Interviewer: The target is a DUF559 domain-containing protein from Robertkochia marina, possibly just one domain of it: MWKGANQQTFLKARELRRHTTESESVMKTLLNSNQFKAYKFRYQHPLGIYIVDFYSHRLQLVIEVDGEYHNTKKQIEFDNKRTEFLEYHNLKVIRFSNRMVLNNIKQVELALRSLIENNFPSAL

The starting nanobody, numbered sequentially rather than by an antibody scheme, is: QVQLVESGGGLVQAGGSLRLSCAASGFTFPIIFEYWYRQAPGKEREWVAAILAVSGFTEYADSVKGRFTISRDNAKNTVYLQMNSLKPEDTAVYYCYVNNLGDYWGQGTQVTVSA

This is the structural model for those sequences.
């Protein structure tokens, strides 16, 4: 039996896996497509005290589908601390807005292909 | 070292124009997305415009659509914000932002639009 912060993170990760927003569902479909499925992105994956939207261990890459934008000082500081934590653990982060994913999924596809080809060439 | 340096801010009368620049240097990988944000005194920072470097796709906040144009010079690794028909409510510090395997912010450039 486990106790403490890891139990809360685990239970929250399970609950969030059962709740998918429309934009996260569209992204999940893209990441499970033939061109991306080999990178094995995990949905709503726990990493330390954070739950990330998508994580590929093979790429050491986190993909976040955020709300519209960083619009408060608190939100910007929270996102900076989250990114700093992920980078300290040698994880890379890219963020897409819900609007981009829902309305312009082809642009998201192009961005991901470009990012992977130029920053993880051995993964191709 | 990664640097984002904004320039082109200043004082302008309502109805005037300014062109902001953001020069990016020190990135060892291609820039994917570039953004302009702004923050008025006493307000939260808000998104203004975005450009996807690989395709030239652009997107704008409703408050600036039709008046502002984001563009990119790939050879200079520089993004621009052409601001036309400026209004007093456009008065803000304007920030360049890159989300590209991390969060990178410029230091900002002040734009002041007088009535």
């Amino acid at each position: 039996m486990w106790k403490g912060a890891n139990q809360q993170t685990f239970l929250k990760a399970r609950e969030l896996r059962r709740h998918t927003t429309e934009s996260e569902s569209v992204m999940k479909t893209l990441l499970n497509s033939n061109q991306f499925k080999a990178y094995k992105f995990r949905y709503q994956h726990p990493l330390g005290i954070y739950i990330v939207d998508f994580y590929s261990h093979r790429l050491q890459l986190v993909i976040e589908v955020d709300g519209e934008y960083h619009n408060t000082k608190k939100q910007i500081e929270f996102d900076n601390k989250r990114t700093e934590f992920l980078e300290y653990h040698n994880l890379k982060v890219i963020r897409f807005s819900n609007r981009m994913v829902l309305n312009n999924i082809k642009q998201v596809e192009l961005a991901l292909r470009s990012l992977i080809e130029n920053n993880f060439p051995s993964a191709l | 070292q990664v640097q984002l340096v904004e320039s082109g801010g200043g004082l302008v009368q309502a109805g005037g124009s300014l062109r902001l620049s953001c020069a990016a240097s020190g990135f060892t990988f291609p820039i994917i997305f570039e953004y302009w944000y702004r923050q008025a005194p006493g307000k939260e920072r808000e998104w203004v415009a975005a450009i996807l470097a690989v395709s030239g796709f652009t997107e704008y906040a409703d408050s600036v659509k039709g008046r502002f144009t984001i563009s990119r010079d790939n050879a200079k690794n520089t993004v621009y914000l052409q601001m036309n028909s400026l209004k007093p409510e456009d008065t803000a510090v304007y920030y360049c932002y890159v989300n590209n395997l991390g969060d990178y912010w410029g230091q900002g450039t002040q734009v002041t639009v007088s009535a």

How does it sit?

Designer: Every structure and outcome here is a computed prediction, with no experimental check. In CDR1, I32 and F33 cover a hydrophobic patch formed by the target's I94, F96, M100, A111 and L115. CDR2 lies against the target helix carrying Q107. CDR3 runs along a strand, hydrogen bonding to the backbone of target V93 and R95, while framework residues reach the target's Y69 loop.

Interviewer: Take the nanobody mutant L52Q+D103Y. L52 in CDR2 touches target Q107 and A111; D103 in CDR3 has a salt bridge to target R95 and a hydrogen bond to T83.

Designer: Predicted binding is reduced, and no reliable pose emerges. Losing either the charge pair or leucine's hydrophobic contact could be responsible.

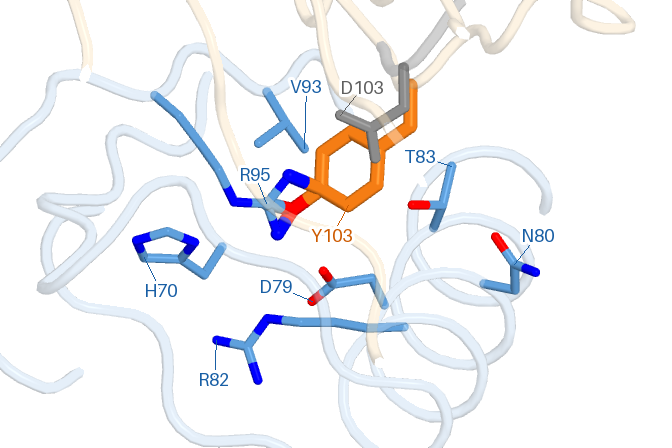
D103Y near target T83 and R95, with the old side chain gray, the new one orange and target residues blue. Each close-up shows one of several predicted models, with close polar atoms joined by dashes; a bond that most other predictions lack is treated as absent in the text.

Interviewer: What about Y35S+F57M? Y35 in CDR1 grazes target R95, and F57 in CDR2 rests on target M100, N104 and Q107.

Designer: Predicted affinity falls sharply, with no clear placement. Both mutations remove aromatic rings, so the loss of broad, rigid surfaces may matter.

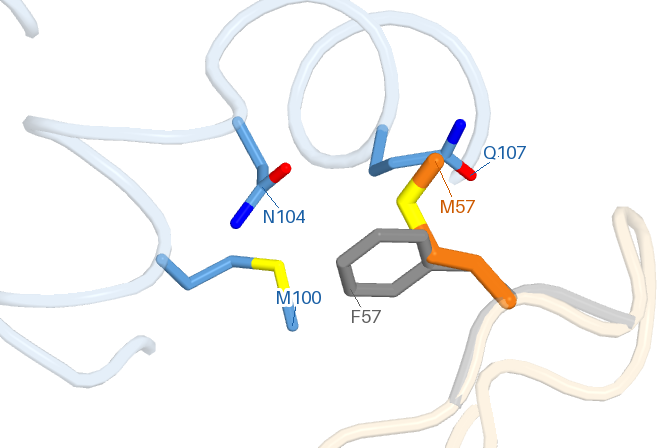
F57M laid onto the parent's pose, with target M100, N104 and Q107.

Interviewer: And P30I+F33S+G102P? P30 meets target N118, F33 covers target F96, M100 and A111, and G102 pairs with the backbone of target V93.

Designer: It ranks far lower, and its pose is uncertain. Serine probably leaves the hydrophobic patch uncovered, and proline has no backbone NH for strand pairing.

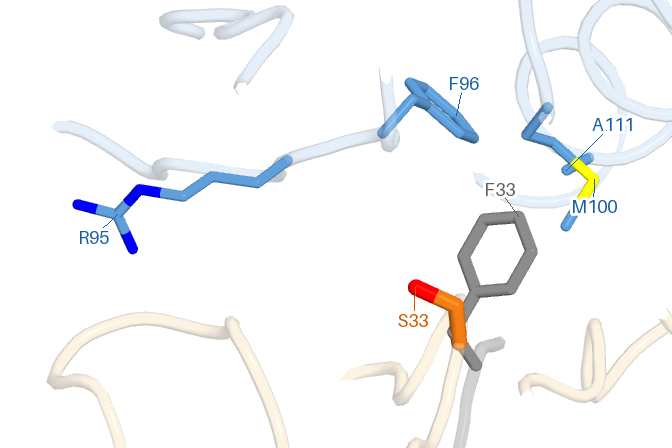
F33S beside target F96, M100 and A111.

Interviewer: In F29Y+L52T+Y97H, F29 starts against target N119 and L52 against Q107 and A111, while Y97 only brushes target H70 and R95.

Designer: This mutant is predicted to bind worse. All three replacements are more polar, but without a dependable pose I cannot single one out.

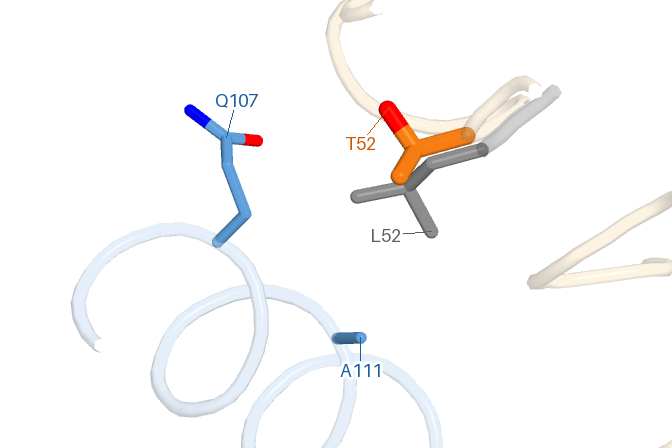
L52T with target Q107 and A111.

Interviewer: N99Q+L101Y changes CDR3. N99 hydrogen bonds to the backbone of target R95; L101 contacts target K92, L115 and N119 and pairs with V93's backbone.

Designer: Predicted binding is improved, making this the parent. Q99 keeps its hydrogen bond and also reaches target I94, plausibly through its extra length. Y101 loses the backbone pairing but hydrogen bonds to target N119. Either mutation could supply the gain.

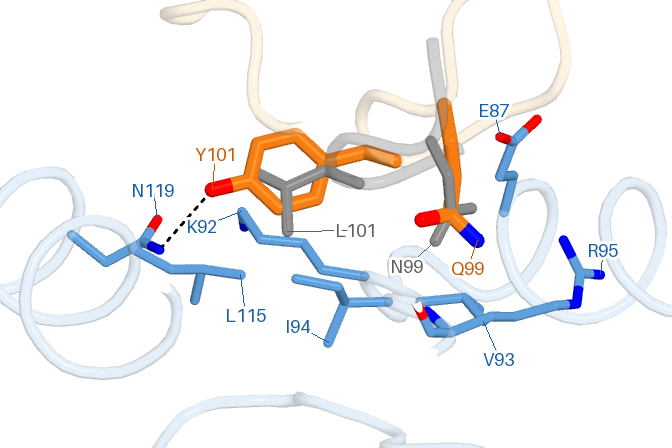
N99Q+L101Y among target K92, I94, R95, L115 and N119.

Interviewer: How does F33S+Y101W fare? F33 now covers target I94, F96 and M100, while Y101 touches target K92, L115 and N119.

Designer: It ranks far below the parent and has no trustworthy pose. F33S recurs in a large loss, suggesting the patch needs that ring, though tryptophan's bulk might also hurt.

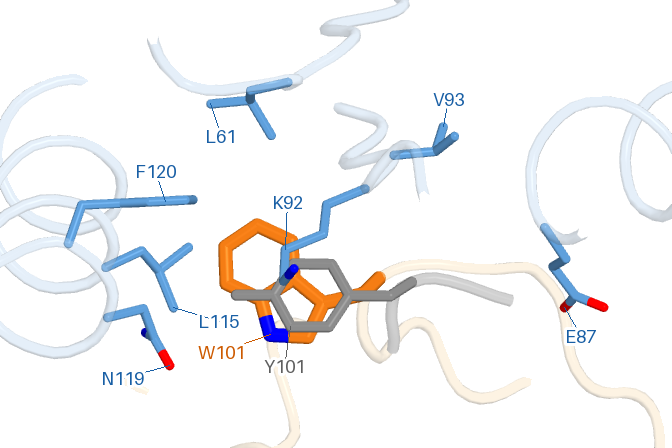
Y101W near target K92, L115 and N119.

Interviewer: Consider F29M+Y35F+Y101F. In the parent, F29 has no stable contact, Y35 leans on target Y69, and Y101 hydrogen bonds to target N119.

Designer: Predicted affinity rises, and all three carry forward. M29 reaches target N119, F35 stays on Y69, and F101 lies against target K92, V93, L115 and N119. Both hydroxyls seem dispensable, with nonpolar contact perhaps serving as well.

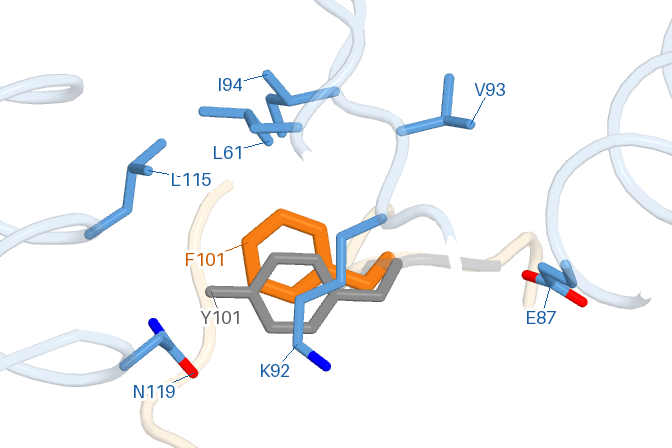
Y101F with target K92, V93, L115 and N119.

Interviewer: What happens with I32T+F35L? I32 touches target I94 and L115, and F35 touches target Y69.

Designer: The mutant ranks lower. L35 retains its contact, but T32 loses target L115 and neighboring F33 loses target I94. Threonine may be too short and polar for this patch.

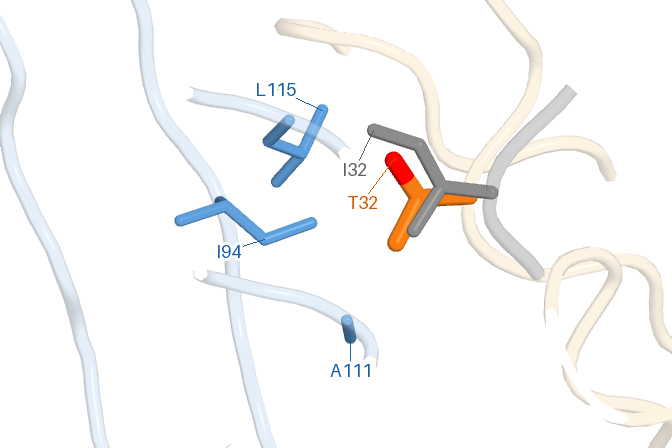
I32T beside target I94, A111 and L115.

Interviewer: And M29R+F101L? M29 sits against target N119, and F101 against target K92, V93, L115 and N119.

Designer: It is predicted to bind better and becomes the parent. R29 keeps the N119 contact and hydrogen bonds to the backbone of target N118, an exposed helix end that plausibly suits a long donor. L101 meets target K92, N119 and F120, and framework Y37 regains target Y69.

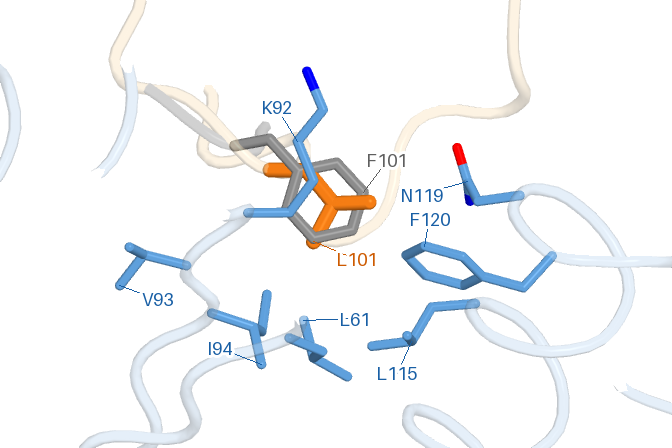
F101L among target K92, L115, N119 and F120.

Interviewer: P30Q+L52F+F57T replaces P30 at target N118, L52 at Q107 and A111, and F57 at M100, N104 and Q107.

Designer: Predicted binding is greatly reduced, leaving the placement unresolved. Adding a ring at 52 while removing one at 57 may spoil CDR2's fit against the helices.

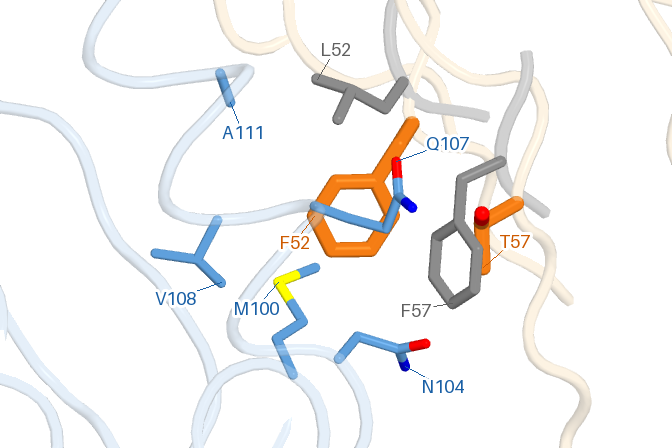
L52F+F57T with target M100, N104, Q107 and A111.

Interviewer: What of V54Q+Y97W? V54 contacts target L110 and S114; Y97 has no lasting target contact.

Designer: Predicted affinity drops steeply, without a credible pose. Glutamine may suit the target's leucine poorly, or tryptophan may disturb the base of CDR3.

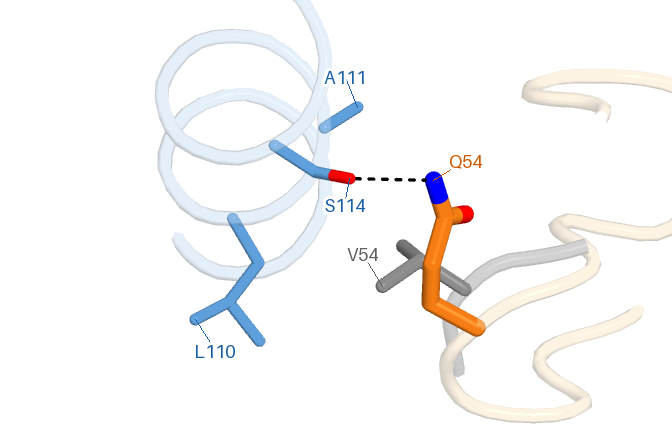
V54Q near target L110, A111 and S114.

Interviewer: L52I+F57P stays nonpolar. L52 borders target Q107 and A111, and F57 spans target M100, N104 and Q107.

Designer: It ranks much lower, with its position in doubt. Hydrophobicity alone seems insufficient: isoleucine branches differently, and proline both removes the aromatic surface and constrains the backbone.

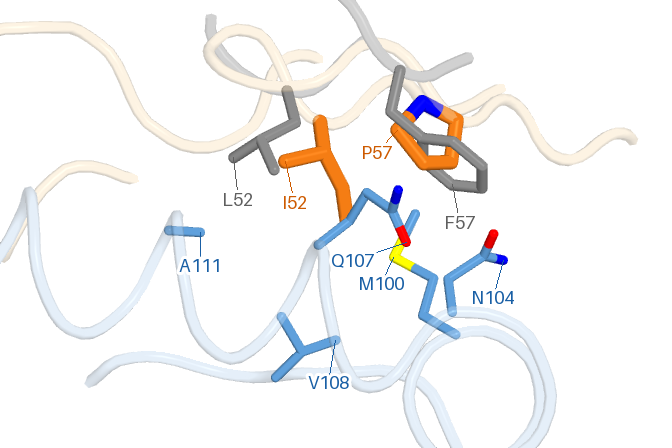
L52I+F57P beside target M100, N104, Q107 and A111.

Interviewer: How about P30A+L101F? P30 touches target N118, and L101 touches target K92, N119 and F120.

Designer: Predicted binding is reduced. F101 recovers its earlier contacts, but A30 loses steady contact. R29 gives up its hydrogen bond to target N118 and sits near the like-charged target K92. Since an earlier parent carried F101, I suspect proline helps position R29.

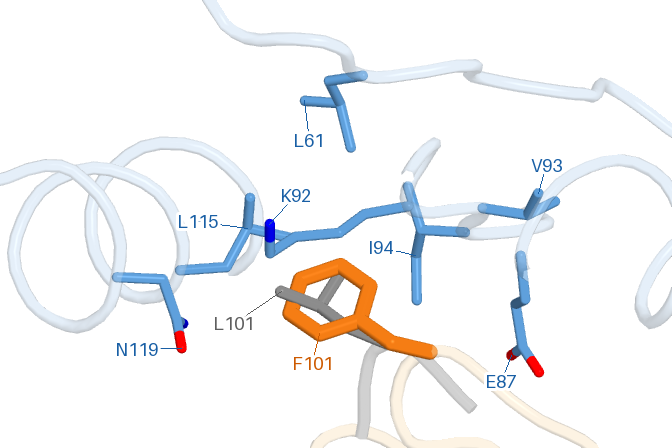
L101F with target K92, V93, L115 and N119.

Interviewer: In F57L+G102A, F57 begins on target M100, N104 and Q107, while G102 now just skims target E87 and V93.

Designer: This is predicted to bind far worse. L57 keeps the same partners, yet despite some gains elsewhere, nanobody F33, Y37 and W47 lose target I94, Y69 and R99, respectively. A smaller side chain at 57 or an added methyl at 102 may unsettle the fit.

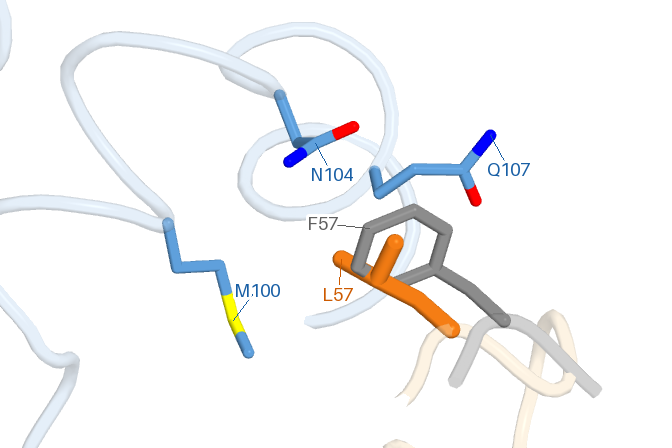
F57L against target M100, N104 and Q107.

Interviewer: And F33L+F35W? F33 covers target I94, F96 and M100, and F35 meets target Y69.

Designer: Predicted affinity falls a long way, although E59 gains hydrogen bonds to target S97 and M100. W35 stays on target Y69, but L33 retains only F96, so leucine probably underfills the patch.

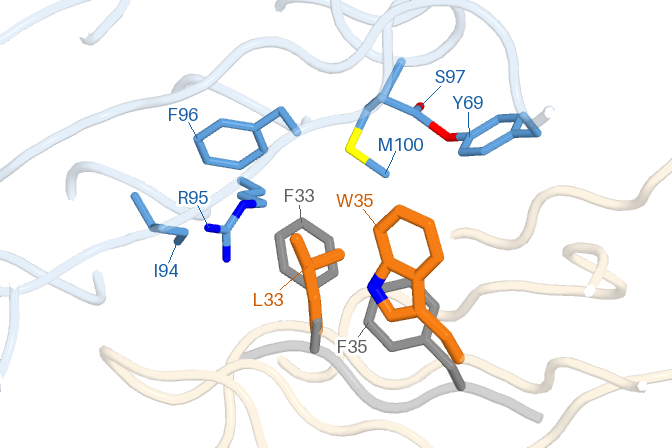
F33L+F35W with target Y69, I94, F96 and M100.

Interviewer: P30S+L52S+E59F alters the residues touching target N118, Q107 and A111, and R99, respectively.

Designer: It ranks well below the parent, and no convincing pose forms. The serines offer little nonpolar surface, and phenylalanine removes a negative charge beside target R99; any of these could contribute.

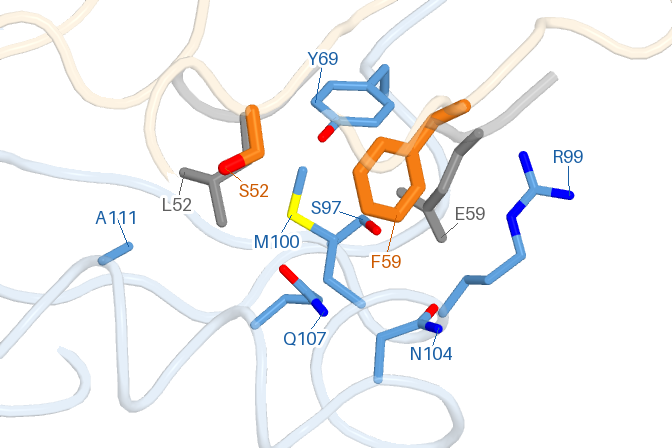
L52S+E59F near target R99, Q107 and A111.

Interviewer: What about R29N+F33Y+F57W? R29 hydrogen bonds to target N118, F33 covers target I94, F96 and M100, and F57 spans target M100, N104 and Q107.

Designer: Predicted binding is strongly reduced. N29 hydrogen bonds to target N119 instead, Y33 loses target I94, and W57 loses target Q107. Being aromatic is apparently not enough; the exact shape may matter.

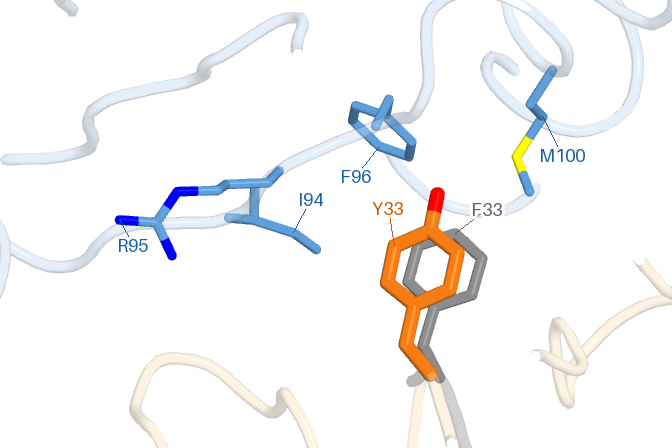
F33Y beside target I94, F96 and M100.

Interviewer: Take F33L+Y97M+L101I. F33 lies on target I94, F96 and M100, Y97 lacks steady contact, and L101 meets target K92, N119 and F120.

Designer: The mutant ranks far lower, and the pose shifts. L33 loses target M100, I101 loses target F120, and M97 still makes no stable contact. Thinner hydrophobic coverage is a likely cause.

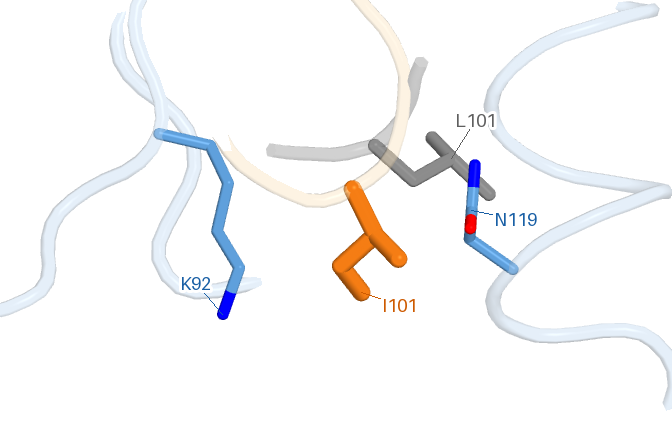
L101I with target K92 and N119, the parent laid onto the new pose.

Interviewer: Which design ranks highest overall?

Designer: The parent produced by M29R+F101L. Relative to the start it carries F29R+Y35F+N99Q, with leucine restored at 101. It is predicted to bind far better than the starting design, with a confidently modelled interface.

Its sequence is: QVQLVESGGGLVQAGGSLRLSCAASGFTRPIIFEFWYRQAPGKEREWVAAILAVSGFTEYADSVKGRFTISRDNAKNTVYLQMNSLKPEDTAVYYCYVQNLGDYWGQGTQVTVSA

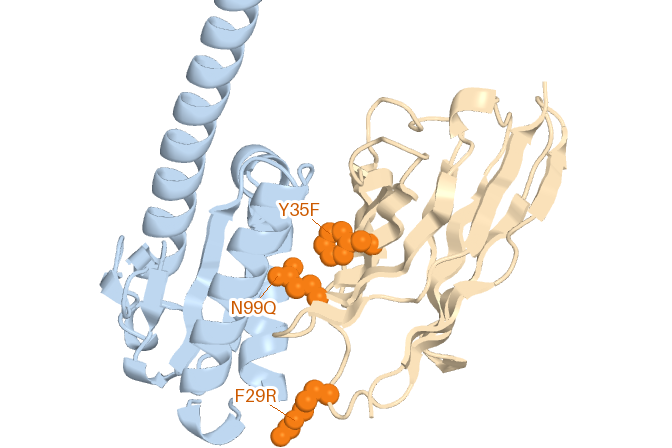
The final complex, with the target pale blue, the nanobody pale orange and side chains that differ from the start as orange spheres.

Interviewer: What does this target want from a binder?

Designer: The predictions favor a closely fitted hydrophobic center: I32 and F33 over target I94, F96, M100 and L115, with L52, V54 and F57 along the neighboring helices. Every mutant changing one of these ranks lower, although mutations always come in groups, so individual roles remain inferences.

Around that center, they favor a long hydrogen bond donor at 29 and proline at 30 by target N118, phenylalanine at 35 against target Y69, glutamine at 99 reaching the backbone of target R95, and an acidic 103 pairing with that arginine's side chain. Position 101 accepts leucine, phenylalanine or tyrosine, depending on its neighbors.

They argue against shrinking the central residues, making them polar, swapping the phenylalanines at 33 and 57 for larger rings, or replacing G102. Extra hydrogen bonds at the edge do not appear to compensate for a poorly covered hydrophobic patch.